# Design review: a helical minibinder for a Dabb family protein

The starting design is a 71-residue minibinder that lays its first and third helices against a Dabb family protein from Geodermatophilaceae.

Target sequence: MIMHLVTFTWRPDVTNDDVVAVIEGLTSLPAQIPELLSYSFGPDLGLREGNADFAVAAALDSPESLPAYLDHPEHVRILKEFIAPLVASRQAVQIDIPADTAI

Starting design: MSLLERAFELLREVLRTEDPEAFERRAERMERLLREVERSIEESPDMAEARRAYLAIRQFLERWIRQMRAR

Predicted structure:
């Protein structure tokens, strides 16, 4: 099982309305992508200086399942229309996690 | 209008509110609505979409409330 993790730092002109639209869009994705074993996202909690602004965490059963998420037409649309215009920087990683992880 | 649609509309209203007294009233309404969403999730544990929306809205609201109270 893998976890696909992404962080975003927003541009300075990003508004709360912009971020709510992202949250609303991402909320609709898991029902459309059965390969997603878990899907979590949201703004940074502000607990430490220097953190990114927003994160997405997706669990999938294997690396071979990742394209079913990344290349899904609705994921591509939400990225292009709602997320990409807001992003100053992006970091991403995929890691192995135990197959019996509670998610 | 669904429960989640109402939650997103109220969240936008809270986030646009600059008057401190109006903000506190709307934040209280939002807290009550979020408890309704949470109960709905508990009564229908296969509501993964509702759970994710609840957590994201809760985190955003809590961060915004802290920022407004610090002003």
């Amino acid at each position: 099982m893998i976890m696909h993790l992404v962080t975003f730092t927003w541009r300075p002109d990003v508004t709360n309305d912009d971020v709510v639209a992202v949250i609303e869009g991402l909320t609709s994705l898991p029902a459309q992508i059965p390969e997603l074993l878990s899907y979590s996202f949201g703004p940074d909690l502000g607990l430490r200086e220097g953190n990114a602004d927003f994160a997405v965490a997706a669990a999938l059963d294997s690396p071979e399942s990742l394209p079913a998420y990344l290349d899904h037409p609705e994921h591509v649309r939400i990225l292009k229309e709602f997320i990409a215009p807001l992003v100053a920087s992006r970091q991403a990683v995929q890691i192995d996690i135990p197959a019996d992880t509670a998610i | 209008m669904s429960l989640l649609e109402r939650a997103f509309e109220l969240l936008r209203e809270v986030l646009r509110t600059e008057d401190p007294e109006a903000f506190e009233r709307r934040a209280e309404r939002m807290e009550r609505l979020l408890r309704e969403v949470e109960r709905s999730i508990e009564e229908s544990p296969d509501m993964a979409e509702a759970r994710r929306a609840y957590l994201a809205i809760r985190q955003f609201l809590e961060r915004w409330i802290r920022q407004m109270r610090a002003r």

Nothing here is measured in a lab; both the structures and the effect of each change are computed.

Binder helix 1 follows a target helix. Its Phe8, Leu11 and Leu15 cover target Ile23, Glu24, Val20 and Asn16, while its Arg12 and Arg16 form salt bridges with target Glu24 and Asp17. Binder helix 3 runs from target Thr27 and Pro30, past a strand bearing Phe41 and Pro43, to the target loop at Asp44 and Leu45.

All changes are to the binder, and each variant is built on and compared with the template, the best design so far.

## Helix 3 and the hydrophobic patch

Relative to the template, Ala53→Leu/Phe60→Gln probably binds far worse. Binder Ala53 rests on target Thr27, and binder Phe60 covers a patch that includes target Val19, Val20, Ile23 and Pro43. The variant has no reliable pose, but crowding at 53 or a polar amide on that patch could be responsible.

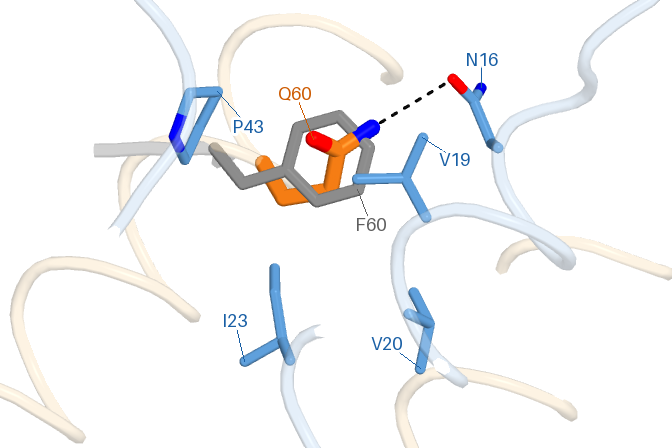
Phe60→Gln, with the old side chain in gray, the new one in orange, and target Asn16, Val19, Val20, Ile23 and Pro43 in blue. The close-ups each come from a single predicted structure, whose polar contacts are dashed; the discussion ignores those that don't recur across predictions.

For Glu49→Leu/Gln59→Phe, predicted affinity declines. The original side chains lie against target Thr27 and Leu45, and their replacements cannot be placed with confidence. Extra hydrophobic surface at these two sites is apparently not enough to help.

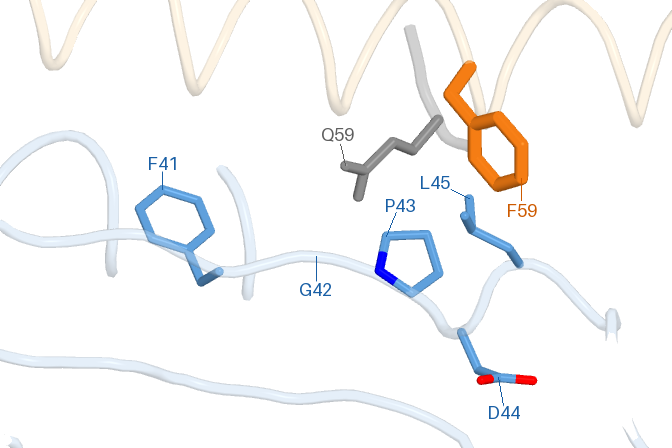
Gln59→Phe beside target residues Phe41 through Leu45.

In silico, Arg16→Asp/Phe60→Val should lower affinity. Aspartate puts a like charge where arginine pairs with target Asp17, and valine is both shorter than phenylalanine and less suited to a helix. Either might explain why no convincing complex emerges.

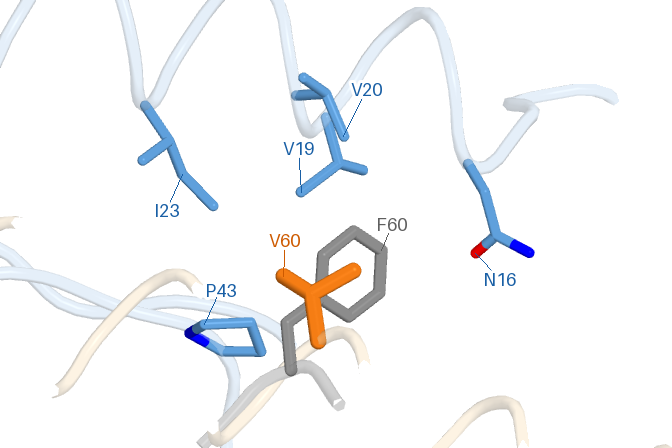
Phe60→Val over target Asn16, Val19, Val20, Ile23 and Pro43.

## Helix 1 and its neighbors on helix 3

Against the template, Phe8→His/Ala56→Phe probably binds much more weakly. Binder Phe8 lies across target Ile23 and Glu24, and binder Ala56 meets target Phe41. The new pose is uncertain; histidine may be too polar for the first site, or phenylalanine too large for the second.

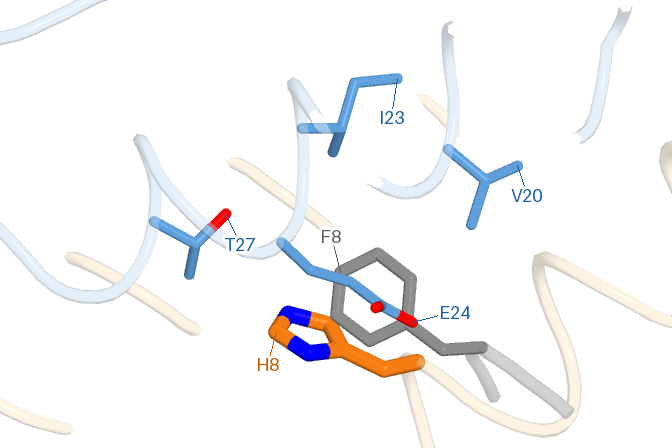
Phe8→His beside target Val20, Ile23, Glu24 and Thr27.

Phe8→Lys/Arg52→Tyr brings a large decline in predicted affinity. A charged chain replaces the ring on target Ile23, and a rigid ring replaces the flexible arginine on target Pro30 and Tyr39. With no dependable pose, neither can be singled out.

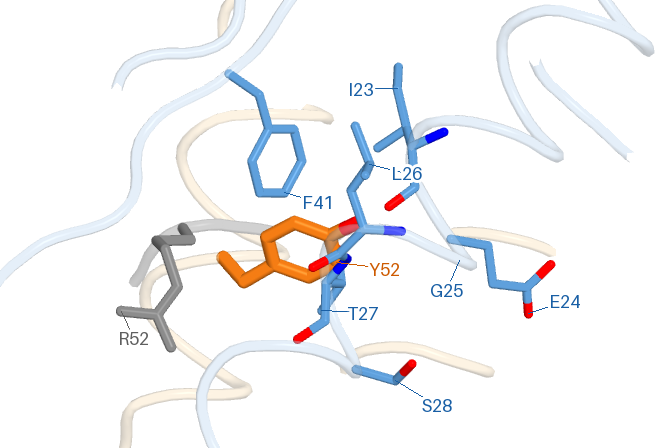
Arg52→Tyr, laid onto the template's pose, near target Ile23 through Ser28 and Phe41.

Leu11→Tyr/Arg63→Ala is expected to lower affinity sharply. Tyrosine may not fit where leucine meets target Val20, and alanine cannot supply arginine's hydrogen bond to the backbone of target Asp44. The variant's own contacts are unresolved.

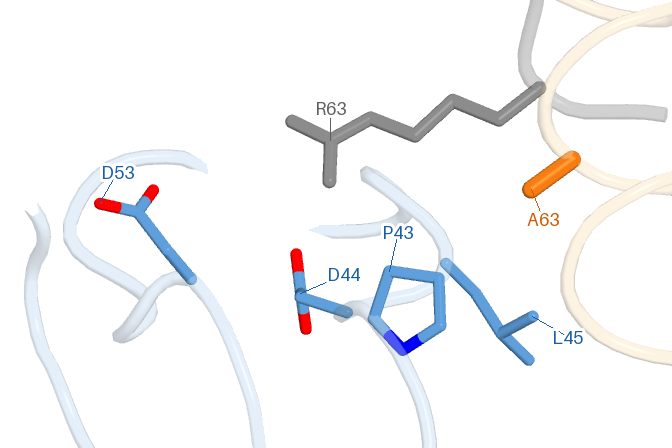
Arg63→Ala near target Pro43, Asp44, Leu45 and Asp53.

## The middle of helix 3 and the target strand

Relative to the template, Ala56→Pro/Phe60→Leu probably binds far better. Where alanine meets only target Phe41, proline also reaches target Ile23 and Gly42. Leucine covers less than phenylalanine, keeping just target Val19. Elsewhere, binder Arg52 gains a hydrogen bond to the backbone of target Thr27, and binder Trp64 leaves target Asn16.

Proline usually strains a helix, but its compact ring, together with less bulk at 60, may let this one seat more snugly. The credit belongs to the pair, which is carried forward as the new template.

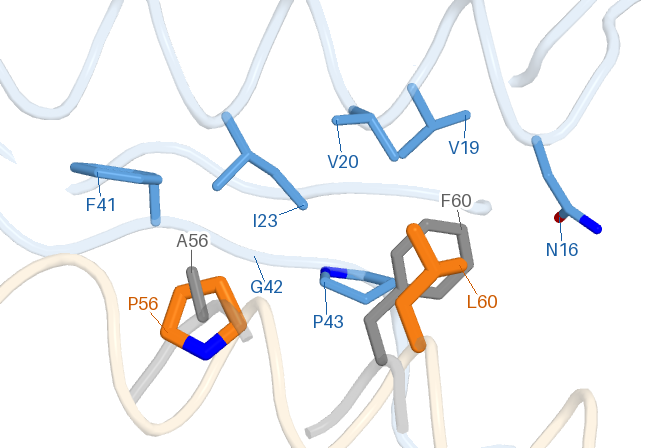
Ala56→Pro/Phe60→Leu among target Asn16, Val19, Val20, Ile23, Phe41, Gly42 and Pro43.

For Gln59→Val/Leu60→Ser, predicted affinity improves. Valine keeps glutamine's packing against target Pro43 and Leu45 but gives up its hydrogen bond to the backbone of target Asp44. Serine leaves target Val19 and only grazes target Ile23 and Pro43, while binder Glu49 picks up target Ser28. A nonpolar side chain plausibly suits the surface facing 59, though the contacts offer no clear benefit from serine. This variant becomes the template.

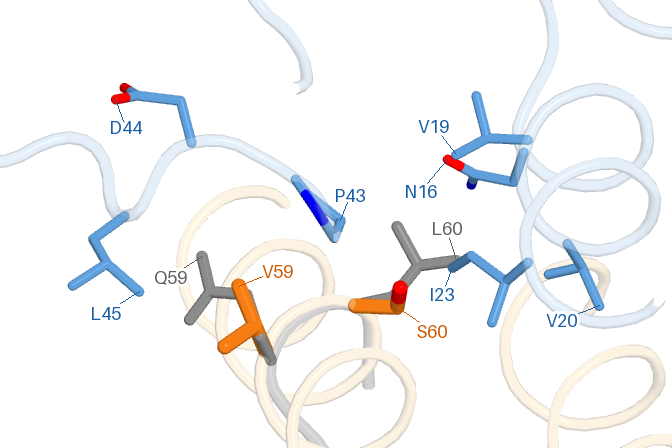
Gln59→Val/Leu60→Ser with target Asn16, Val19, Val20, Ile23 and Pro43 through Leu45.

## Along the target helix

In silico, Phe8→Met/Val59→Asn should greatly lower affinity. Methionine is hydrophobic but lacks the flat face that covers target Ile23 and Glu24, and asparagine brings a polar group to target Pro43 and Leu45. No trustworthy pose shows which matters more.

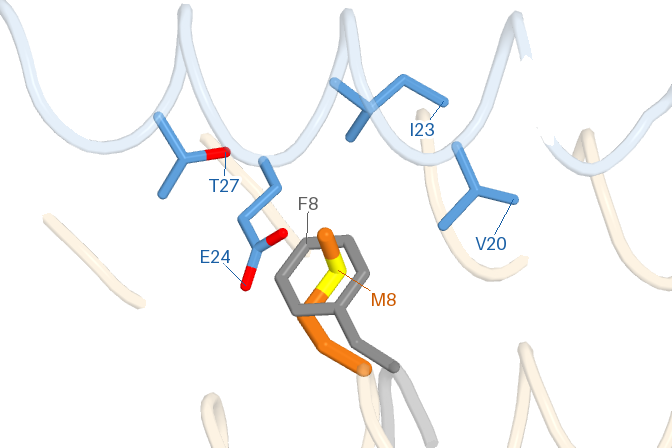
Phe8→Met beside target Val20, Ile23, Glu24 and Thr27.

Compared with the template, Phe8→Met/Ser60→Ala probably binds far worse. The binder again has no settled position. Since its Ser60 makes only glancing contact and alanine is similar in size, suspicion falls on the lost ring, a change shared with the previous variant but never tested alone.

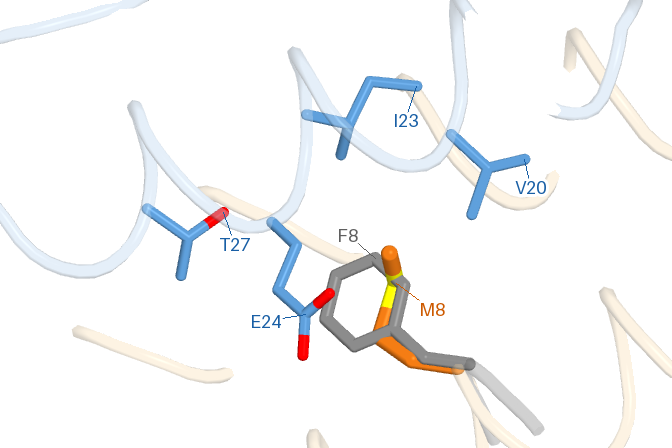
Phe8→Met facing target Val20, Ile23, Glu24 and Thr27.

With Arg12→His/Arg16→Tyr, computed affinity falls steeply. The arginines pair with target Glu24 and Asp17, and neither replacement is normally positive at neutral pH. Loss of those salt bridges is a reasonable inference, although the new contacts cannot be established.

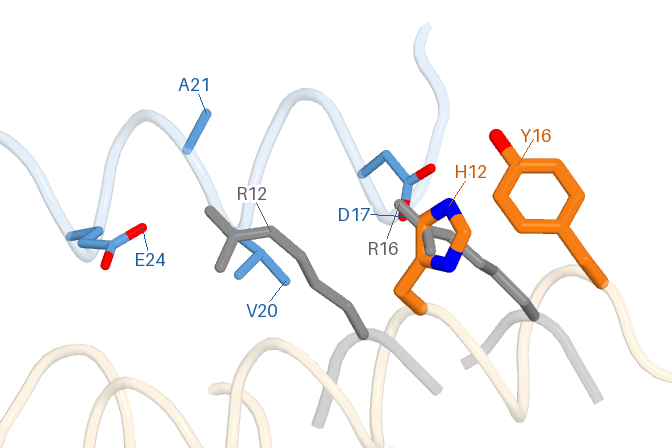
Arg12→His/Arg16→Tyr, laid onto the template's pose, with target Asp17, Val20, Ala21 and Glu24.

Phe8→Tyr/Glu49→Gln is predicted to lower affinity by a wide margin. Both changes are conservative: one adds a hydroxyl to the ring on target Ile23, and the other neutralizes the side chain on target Thr27 and Ser28. Burying that hydroxyl could be costly, but the pose is too uncertain to tell.

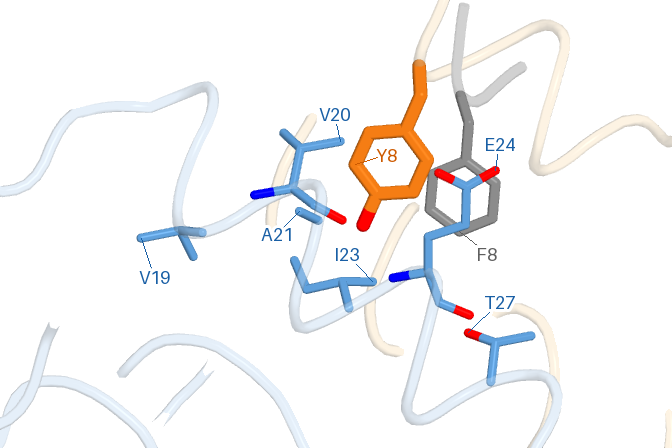
Phe8→Tyr, laid onto the template's pose, with target Val19, Val20, Ala21, Ile23, Glu24 and Thr27.

## The charged rim and the core it surrounds

Relative to the template, Arg52→Gln/Arg63→Asn probably binds much worse. Glutamine keeps target Pro30 but loses target Phe41 and the hydrogen bond to the Thr27 backbone. Asparagine loses the bond to target Asp44 and merely brushes target Pro43 and Leu45. Binder Glu49 also leaves target Thr27 and Ser28, and binder Pro56 leaves target Gly42, suggesting that one or both long arginines help hold helix 3 down.

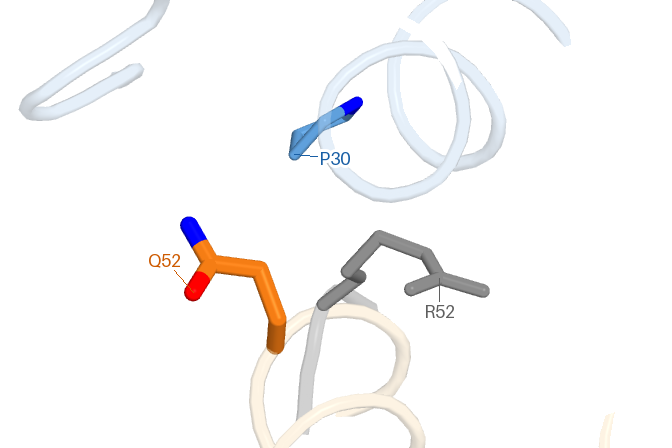
Arg52→Gln beside target Pro30, with the template binder laid onto the new pose.

For Arg16→Tyr/Pro56→Lys, the prediction is a large decline in affinity. The binder adopts a different pose, with tyrosine on target Leu45 instead of arginine on target Asp17. Lysine abandons proline's site, forming salt bridges with target Asp44 and Asp53 and a hydrogen bond to the backbone of target Ala52. These new polar contacts apparently do not compensate for the original fit.

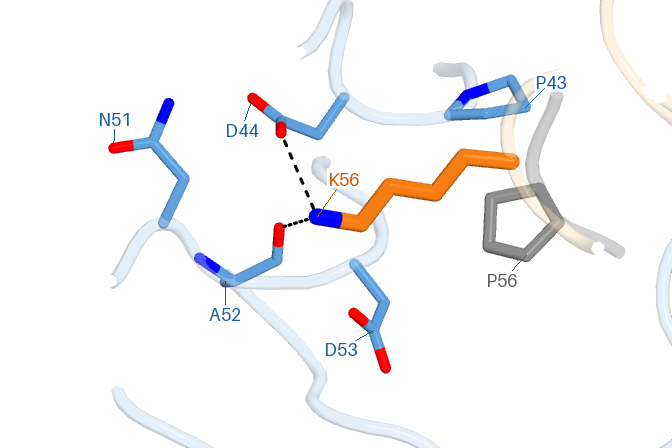
Pro56→Lys near target Pro43, Asp44, Asn51, Ala52 and Asp53, with the template binder laid onto the new pose.

In silico, Phe8→Trp/Ser60→Gln should reduce affinity severely. Both changes enlarge side chains next to target Ile23, and no clear binding arrangement results. Tryptophan may be too bulky, or glutamine may push its amide into the hydrophobic patch.

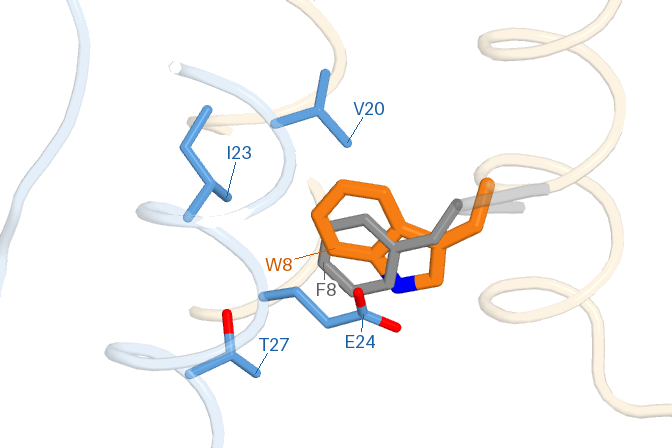
Phe8→Trp beside target Val20, Ile23, Glu24 and Thr27.

Against the template, Arg52→Glu/Ser60→Phe probably binds far more weakly. Glutamate cannot donate arginine's hydrogen bond to the backbone of target Thr27. Phenylalanine fits at 60 in the starting design but may fit less well alongside binder Pro56. Without a reliable pose, both explanations remain tentative.

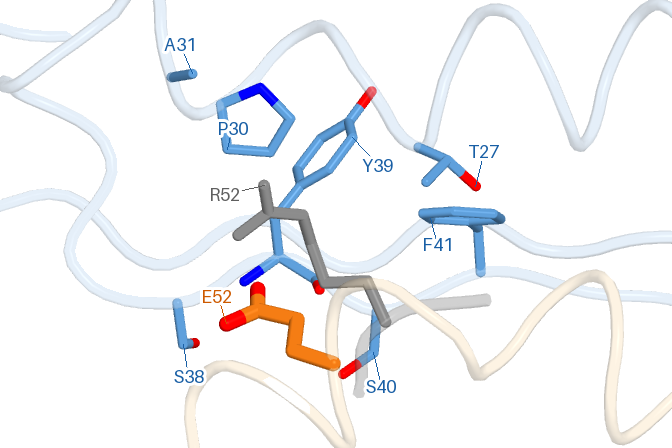
Arg52→Glu, laid onto the template's pose, near target Thr27, Pro30, Ala31 and Ser38 through Phe41.

Leu15→Ala/Ser60→Leu gives an improvement in predicted affinity. Alanine keeps the contact with target Asn16 and adds target Asp17, while leucine at 60 replaces serine's light touch with packing against target Val19 and Pro43. Binder Trp64 now lies against target Asn16 and Val20 and hydrogen-bonds to that asparagine. Trimming position 15 may make room for the tryptophan as leucine fills out the patch. Both changes pass into the template.

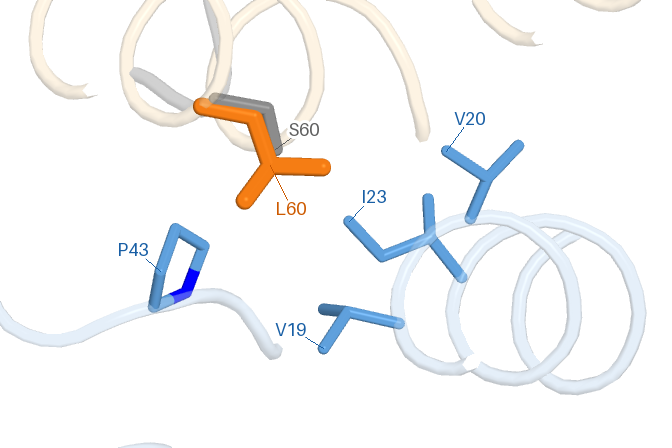
Ser60→Leu over target Val19, Val20, Ile23 and Pro43.

## Outside the contact surface

Glu9→Arg/Ile41→Arg is expected to lower affinity. Neither binder position, on helices 1 and 2, touches the target steadily before or after. Target Thr27 gains binder Leu4 and loses binder Glu49, an exchange that does not clearly explain the decline. An indirect effect on the binder's charge or helix packing is possible, and the template stands.

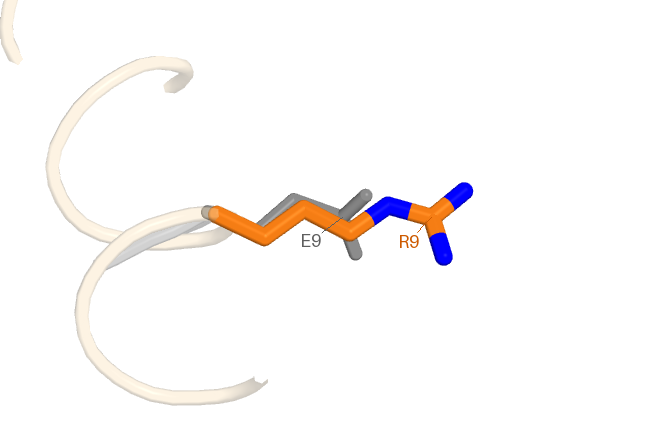
Glu9→Arg, with no target residue close enough to be drawn.

## What the target wants from a binder

The best design overall carries Leu15→Ala/Ala56→Pro/Gln59→Val/Phe60→Leu. Its interface is modelled with confidence, and it is predicted to bind far better than the starting design.

Final design: MSLLERAFELLREVARTEDPEAFERRAERMERLLREVERSIEESPDMAEARRAYLPIRVLLERWIRQMRAR

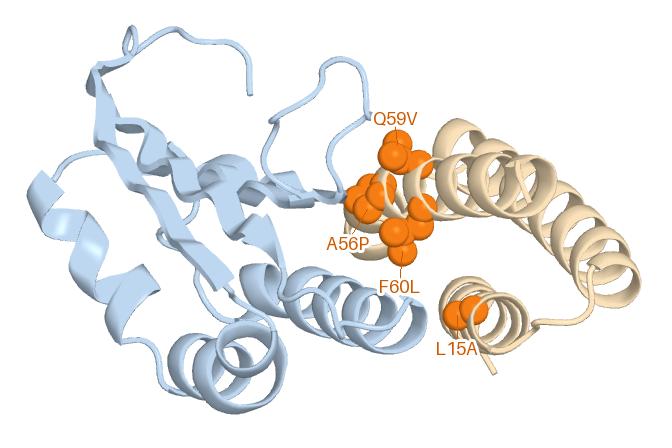
The final complex, with the target in pale blue, the binder in pale orange and side chains that differ from the start as orange spheres.

Because every variant carries paired changes, preferences at single positions are inferences. On binder helix 1, the predictions favor Phe8 on target Ile23 and Glu24, Leu11 on target Val20, and a small residue at 15. Every variant replacing Phe8, even with another aromatic, fares far worse.

On helix 3, they favor compact nonpolar side chains: Ala53 on target Thr27, Pro56 on target Ile23, Phe41 and Gly42, Val59 on target Pro43 and Leu45, and Leu60 on target Val19 and Pro43, although serine is tolerated at 60. Binder Trp64 adds packing and a hydrogen bond at target Asn16.

Around this core, they favor keeping binder Arg12 and Arg16 opposite target Glu24 and Asp17, binder Glu49 on target Thr27, and binder Arg52 and Arg63 within reach of the target backbone at Thr27 and Asp44. In the final design, Arg63 also forms a salt bridge with that aspartate. The predictions weigh against removing these arginines, putting large side chains at binder positions 53 or 56, or placing glutamine at 60.